The target is a GAF domain-containing protein from Photobacterium: MHTEYSESENVIRRLNEIAQLYDKGFDAQMNALIQLGLERFNLDIGILAQVEGDTYTIRHCICPEHMPLMPGNQFEFGMTYCAVTCESNGVVAVEHVGNSDILGSHPAYRHFGLESYIAIPIHVGGVTWGTLNFSSPAPYPRAFKDIDTDTLQLMASWIETELVRRMQENER

The starting binder is a nanobody, numbered sequentially rather than by an antibody scheme: QLQLVESGGGLVQAGGSMRLSCAASGSIGPYLMGWHRQAPGKQRELVAAIRDGFTIYDDSVKGRFTISRDNTKNTVYLQMNSLKVEDTAVYYCARQPSLFSPLVYWGQGTQVTVSS

The two are predicted to dock like this:
């Protein structure tokens, strides 16, 4: 209980700091936000990805040095966990993909080798823009709680607002 | 021990085409096979990967490069069309069980140089 309160307070404080990075660019803000998520969820891989038709494109990511993921990498959308996340239209949180009825039979499990996954769709103008997701090759050591999914929702809402703001700035 | 040997690199003019090959000394069938590249002063980056019908491409090469494989010859290919000067790099073949597995075998690399 005390730890959860401190974590939520820290996330809000960190989001305010990230907002002050506006002049450093969206890349700087997303790198800081993804780093915050990796720390908050204690996971290895963080991704902000965009979906355009059948194409899933990594826009920002942080992962361990030995993993080959880079911004600009493109995957077939239906072959990613993101397809399940977008269809659910909410938070997908899976502690052990190998034991999951939802993700354990998905082709992405074989191709990516990820055992823990927490993700949420990002919407812009009522349309699915992409996903924010965090994952690891190892199973999650505990159950995801409501405070974890609420935190991810807060981060997603923050990204959605910032995307709209920057799109409007670029249209000027 | 598994060996991956790249071939087919060299000098080509911008707008040209080139095909890289990577011959494996063992089976590639159950694995994710990939091509990575490293330009001078830059980190190695994924160009394309393939496993059965599942493919990955970097957006800078999609539509220009095609990855393919022949499991009976244990060989993976990279067809590179409409080459640009920024495609100049050493190209490495890789074999791994899955995209995020740390168990990656690397080839020695083959130089591709695109002149304007």

All structures and outcomes here reflect a computational prediction of the interface, not a laboratory measurement.

In the I56F variant, predicted recognition of the target is far poorer than in the starting design, which remains the template (the best design so far). Binder Ile56, in CDR2, rests against target Phe75, whereas the variant cannot be placed reliably on the target. The larger ring may not fit the space that isoleucine fills.

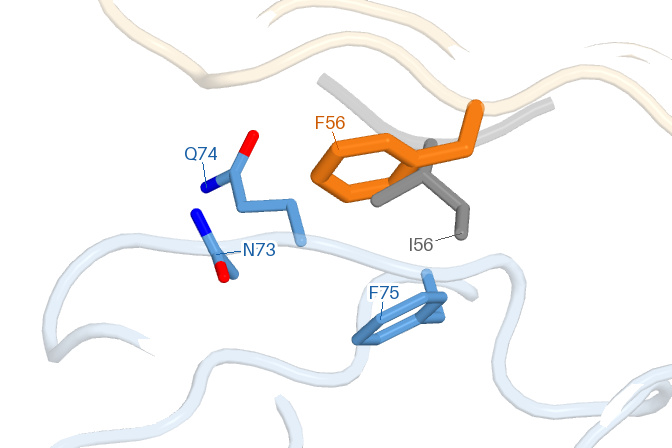
I56F beside target Asn73, Gln74 and Phe75, with the old side chain in gray, the new one in orange and target residues in blue. Only one of the repeated predictions is pictured each time, with dashes for its possible hydrogen bonds; a bond that most other predictions lack is treated as absent in the text.

For Q96R, predicted binding improves greatly. Binder Gln96, in CDR3, has no consistent partner, but arginine reaches target Pro68, and binder Lys62 gains packing against target Gln74. Since proline is uncharged, the benefit plausibly comes from the reach of the longer side chain. Q96R joins the template.

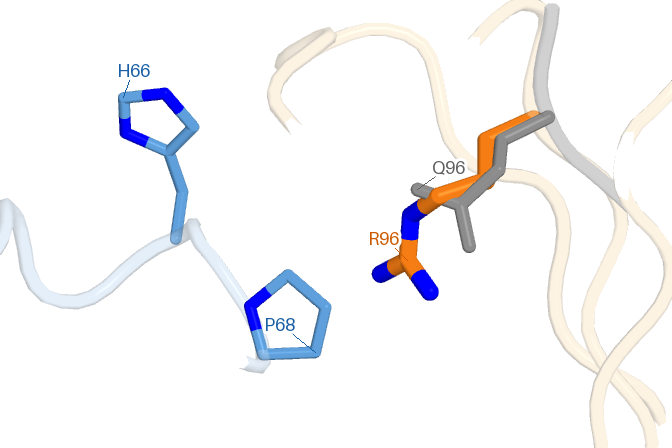
Q96R beside target His66 and Pro68.

Benchmarked against the new template, the R51S variant ranks lower for predicted binding. Binder Arg51, in CDR2, lies against target Arg110 and His111 and hydrogen-bonds to the Arg110 backbone. Serine removes the repulsion between like charges but offers only a hydrogen bond to His111, which apparently does not repay the lost contacts.

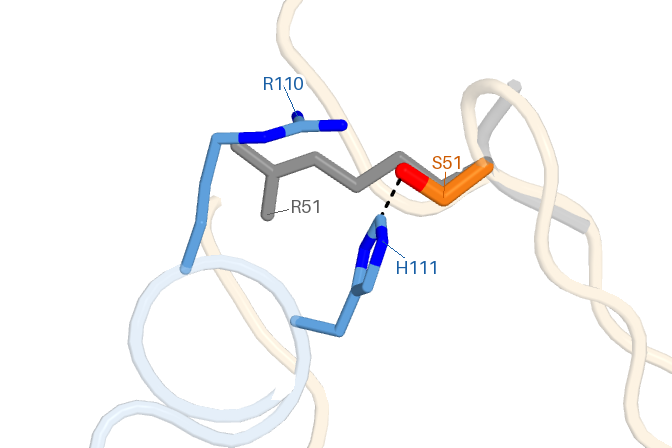
R51S beside target Arg110 and His111.

If the binder carries F54V, its complex is expected to form far less readily than the template's. The ring of binder Phe54, in CDR2, sits among target Phe75, Met79, His111 and Phe112. Valine yields no dependable binding arrangement, probably because it is too short to fill this largely hydrophobic patch.

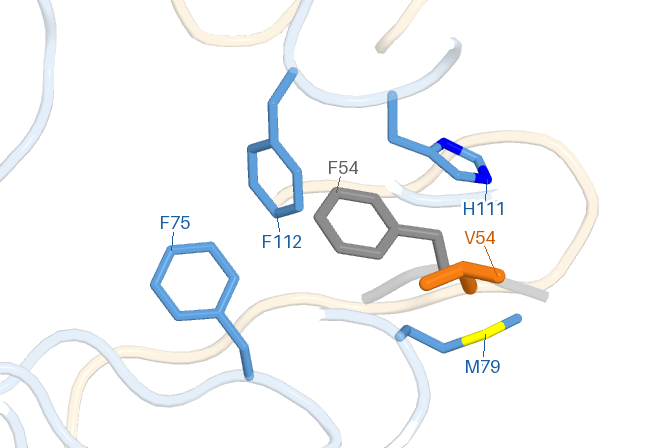
F54V beside target Phe75, Met79, His111 and Phe112.

According to the prediction, the R51W variant binds far worse than the template. Tryptophan still lies against target Arg110 and His111, but the hydrogen bond to the Arg110 backbone disappears, as does the packing of binder Lys62 against target Gln74. Together with R51S, this suggests that the site needs both reach and a well-placed hydrogen-bond donor.

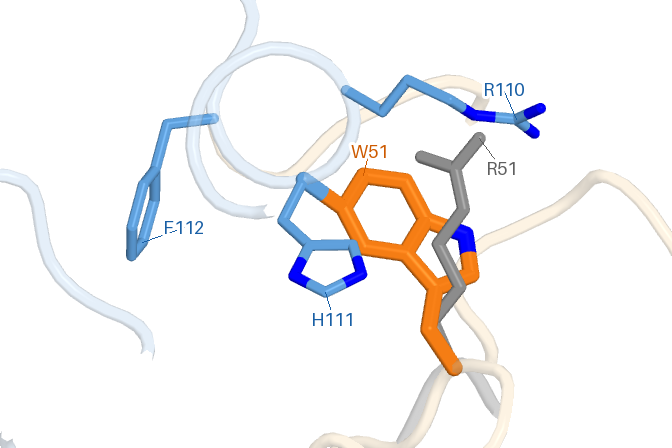
R51W beside target Arg110, His111 and Phe112.

In the G53D variant, predicted recognition is improved over the template. Neither glycine nor aspartate makes a lasting target contact at this CDR2 position, and binder Lys62 stops packing against target Gln74, so the contacts do not explain the gain. Replacing a flexible glycine may steady the loop. G53D is carried forward alongside Q96R.

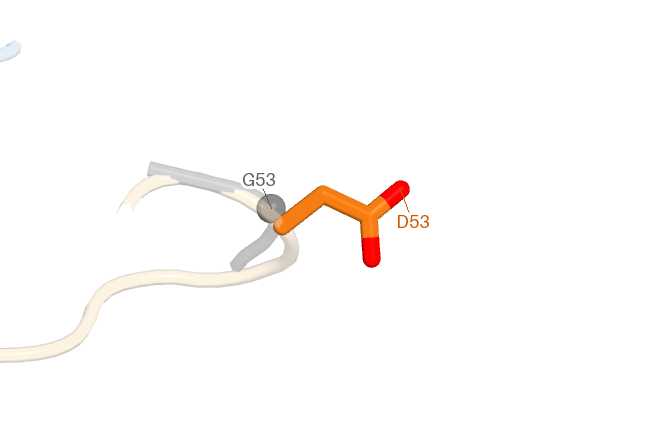
G53D, with no target residue near enough to be drawn.

For P102H, predicted binding holds about steady. Proline and histidine at this CDR3 position both lean on target His66. Binder Lys62 regains its packing against target Gln74 without evident benefit, and the template keeps Pro102.

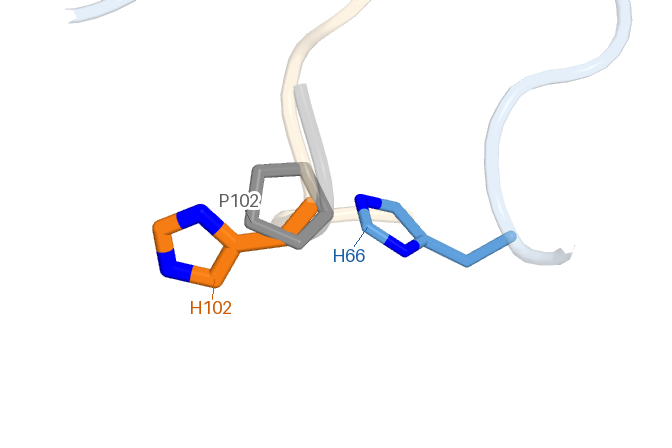
P102H beside target His66.

Compared with the template, the F54K variant ranks far lower for predicted binding. The aromatic ring that meets target Phe75, Met79, His111 and Phe112 is gone, and no reliable complex emerges. Burying a positive charge among these mostly nonpolar side chains is likely to be costly.

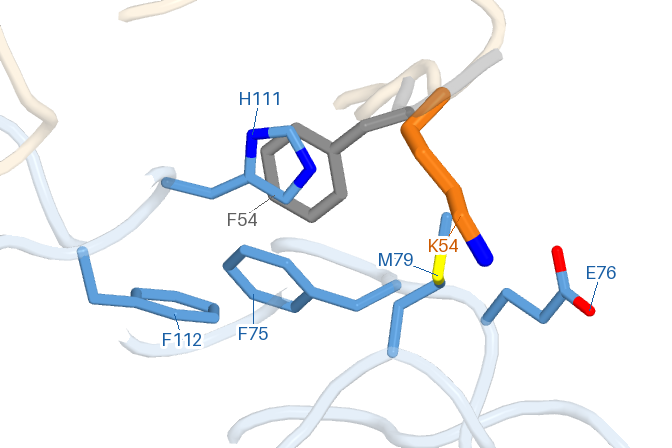
F54K laid onto the earlier design's pose, beside target Phe75, Glu76, Met79, His111 and Phe112.

With F54L, the complex is expected to form less readily than with the template. Leucine still meets target Met79, His111 and Phe112 but misses Phe75. Hydrogen bonds are also lost between binder Arg51 and target His111, and between the backbones of binder Phe100 and target Phe112. Hydrophobicity alone seems to replace only part of what the ring provides.

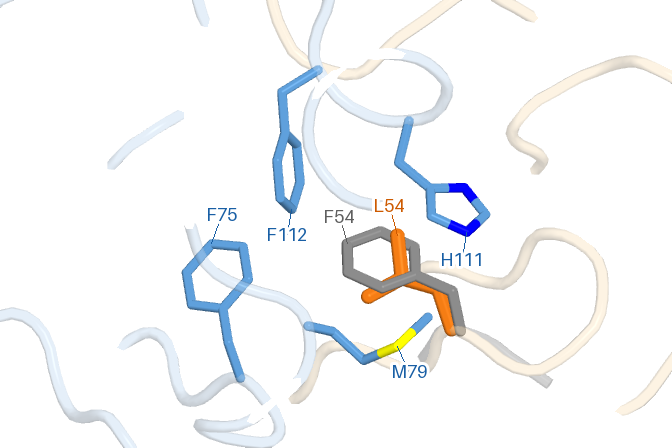
F54L beside target Phe75, Met79, His111 and Phe112.

The D58N variant is predicted to bind worse than the template. Binder Asp58, in CDR2, hydrogen-bonds to target Asn73, whereas asparagine only grazes the target stretch from Met70 to Asn73. The two side chains are similar in size, so the carboxylate is probably the better hydrogen-bond acceptor here.

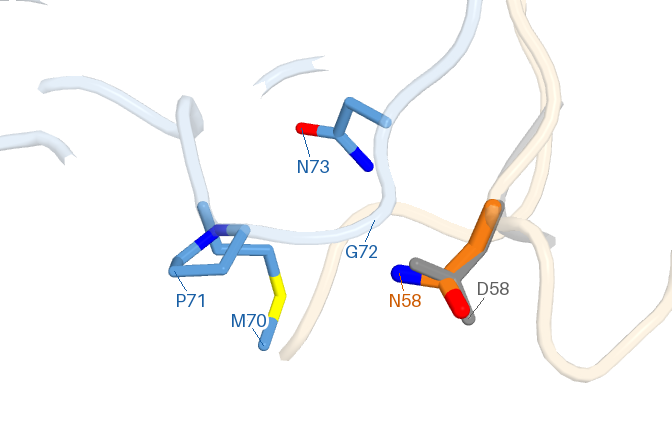
D58N beside target Met70, Pro71, Gly72 and Asn73.

In the F54I variant, modelled recognition is far poorer than in the template. Isoleucine retains target Met79 and His111 but loses both Phe75 and Phe112, and binder Arg51 no longer hydrogen-bonds to target His111. Like valine, it branches next to the backbone, a shape that may suit this patch less well than that of leucine.

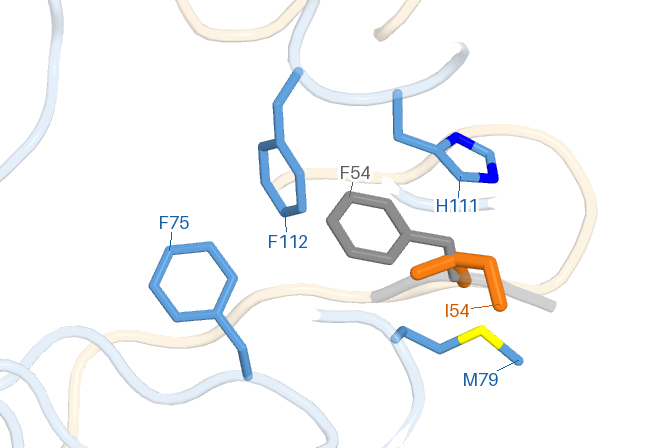
F54I beside target Phe75, Met79, His111 and Phe112.

For Y57F, computed binding is essentially unchanged. This CDR2 residue hydrogen-bonds to target Gln74 backbone to backbone, and phenylalanine preserves the pairing. The hydroxyl appears dispensable, but the template retains Tyr57.

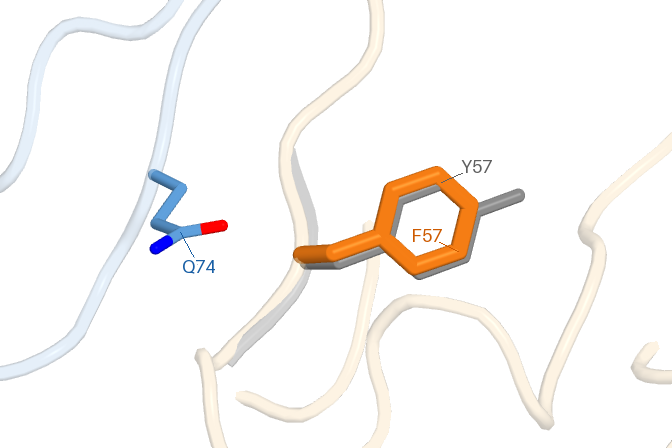
Y57F beside target Gln74.

Benchmarked against the template, the T55L variant ranks higher for predicted binding. Binder Thr55, in CDR2, only brushes target Gln74 and Phe75, and leucine extends this faint contact to Glu76. So small a difference does not clearly explain the gain, which could instead involve the seating of neighboring binder residues Phe54 and Ile56. After this step, the template is Q96R+G53D+T55L.

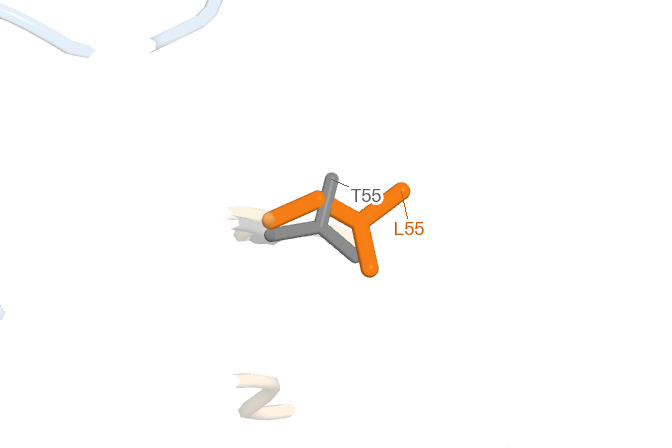
T55L, with no target residue near enough to be drawn.

If F54K is made in this updated template, the complex is again expected to form far less readily. The contacts of binder Phe54 with target Phe75, Met79, His111 and Phe112 give way to an uncertain placement of the whole binder. Leucine next door evidently does not compensate for exchanging the ring for a charged chain.

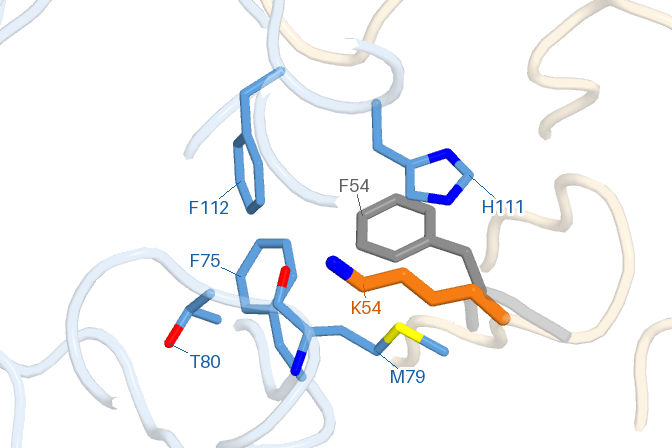
F54K laid onto the earlier design's pose, beside target Phe75, Met79, Thr80, His111 and Phe112.

According to the prediction, the D58P variant binds far worse than the template. The hydrogen bond to target Asn73 dwindles to a glancing contact. Binder Tyr57 also loses its backbone pairing with target Gln74, and binder Phe54 parts from target Phe75 and Met79. Proline probably distorts the local backbone, which would explain why it costs more than asparagine.

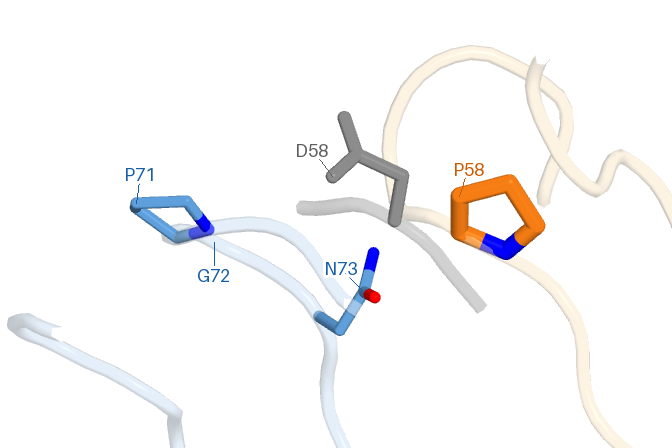
D58P beside target Pro71, Gly72 and Asn73.

In the L99M variant, predicted recognition is far poorer than in the template. Binder Leu99, in CDR3, nestles against target Pro68, Phe75 and Phe112 and shares a backbone hydrogen bond with target His111. Methionine keeps most of these contacts but trades target Phe75 for Leu69. The branched shape of leucine may be needed to engage Phe75, and the more flexible methionine may be harder to hold in place.

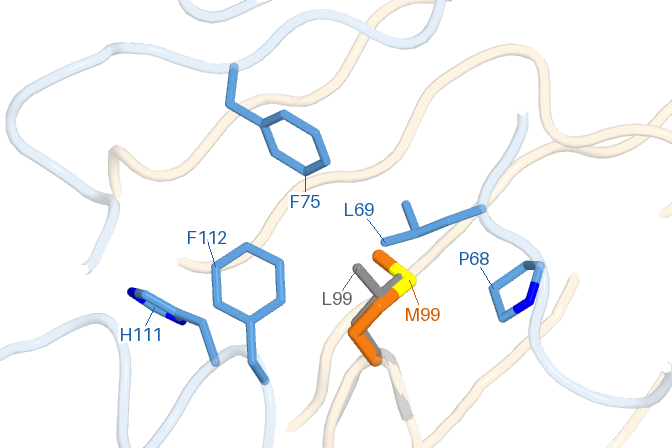
L99M beside target Pro68, Leu69, Phe75, His111 and Phe112.

For F100W, predicted binding stays about level with the template. Binder Phe100, in CDR3, contacts target Ile45, Met67, Leu69, Phe112 and Leu114. Tryptophan keeps Ile45, Met67 and a backbone hydrogen bond with Phe112, shifts its other packing to target Pro64, His66 and Pro137, and adds a backbone-mediated hydrogen bond with His66. Elsewhere, the backbone of binder Pro30 gains a hydrogen bond to target Arg110, and binder Leu99 swaps target Phe75 for Leu69. Gains and losses appear to cancel, and the substitution is not kept.

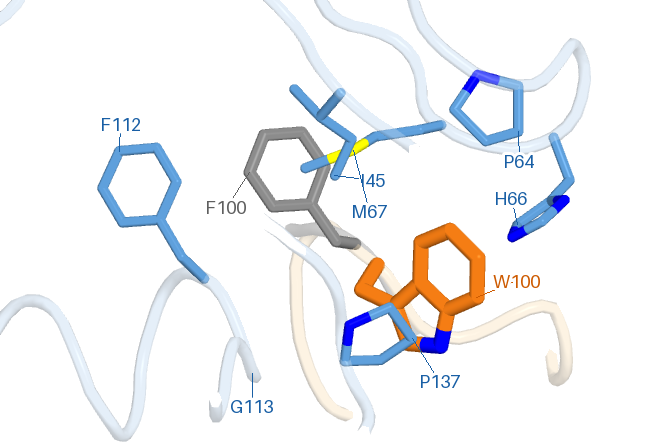
F100W beside target Ile45, Pro64, His66, Met67, Phe112, Gly113 and Pro137.

The best design overall is Q96R+G53D+T55L, which has a confidently modelled interface and ranks far above the start for predicted binding: QLQLVESGGGLVQAGGSMRLSCAASGSIGPYLMGWHRQAPGKQRELVAAIRDDFLIYDDSVKGRFTISRDNTKNTVYLQMNSLKVEDTAVYYCARRPSLFSPLVYWGQGTQVTVSS

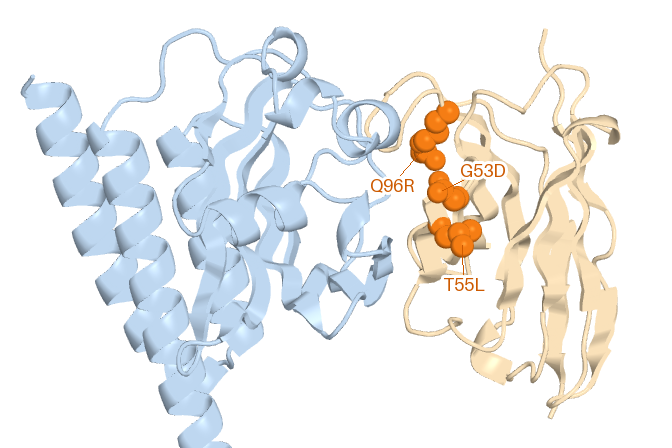
The whole final complex, with the target in pale blue, the binder in pale orange and the side chains that differ from the start as orange spheres.

The predictions favor a binder that covers the target surface around Phe75 and Phe112 with closely fitting hydrophobic side chains from CDR2 and CDR3. On the binder, this means phenylalanine at 54, isoleucine at 56, leucine at 99 and a large aromatic residue at 100, where phenylalanine and tryptophan fare about equally. Polar contacts border this core: binder Arg51 hydrogen-bonds to target Arg110 and His111, and binder Asp58 to target Asn73. The backbones of binder residues 57 and 59 pair with target Gln74 and Gly72, respectively, and binder Asp52 forms a salt bridge with target Arg110, although no step tests positions 52 or 59.

At the edge of the interface, the predictions favor binder Arg96, which reaches target Pro68, along with binder Asp53 and Leu55, whose benefits may be indirect. Binder position 57 tolerates phenylalanine, and 102 tolerates histidine. The substitutions they disfavor are aliphatic side chains or lysine at 54, phenylalanine at 56, methionine at 99, serine or tryptophan at 51, and asparagine or, above all, proline at 58.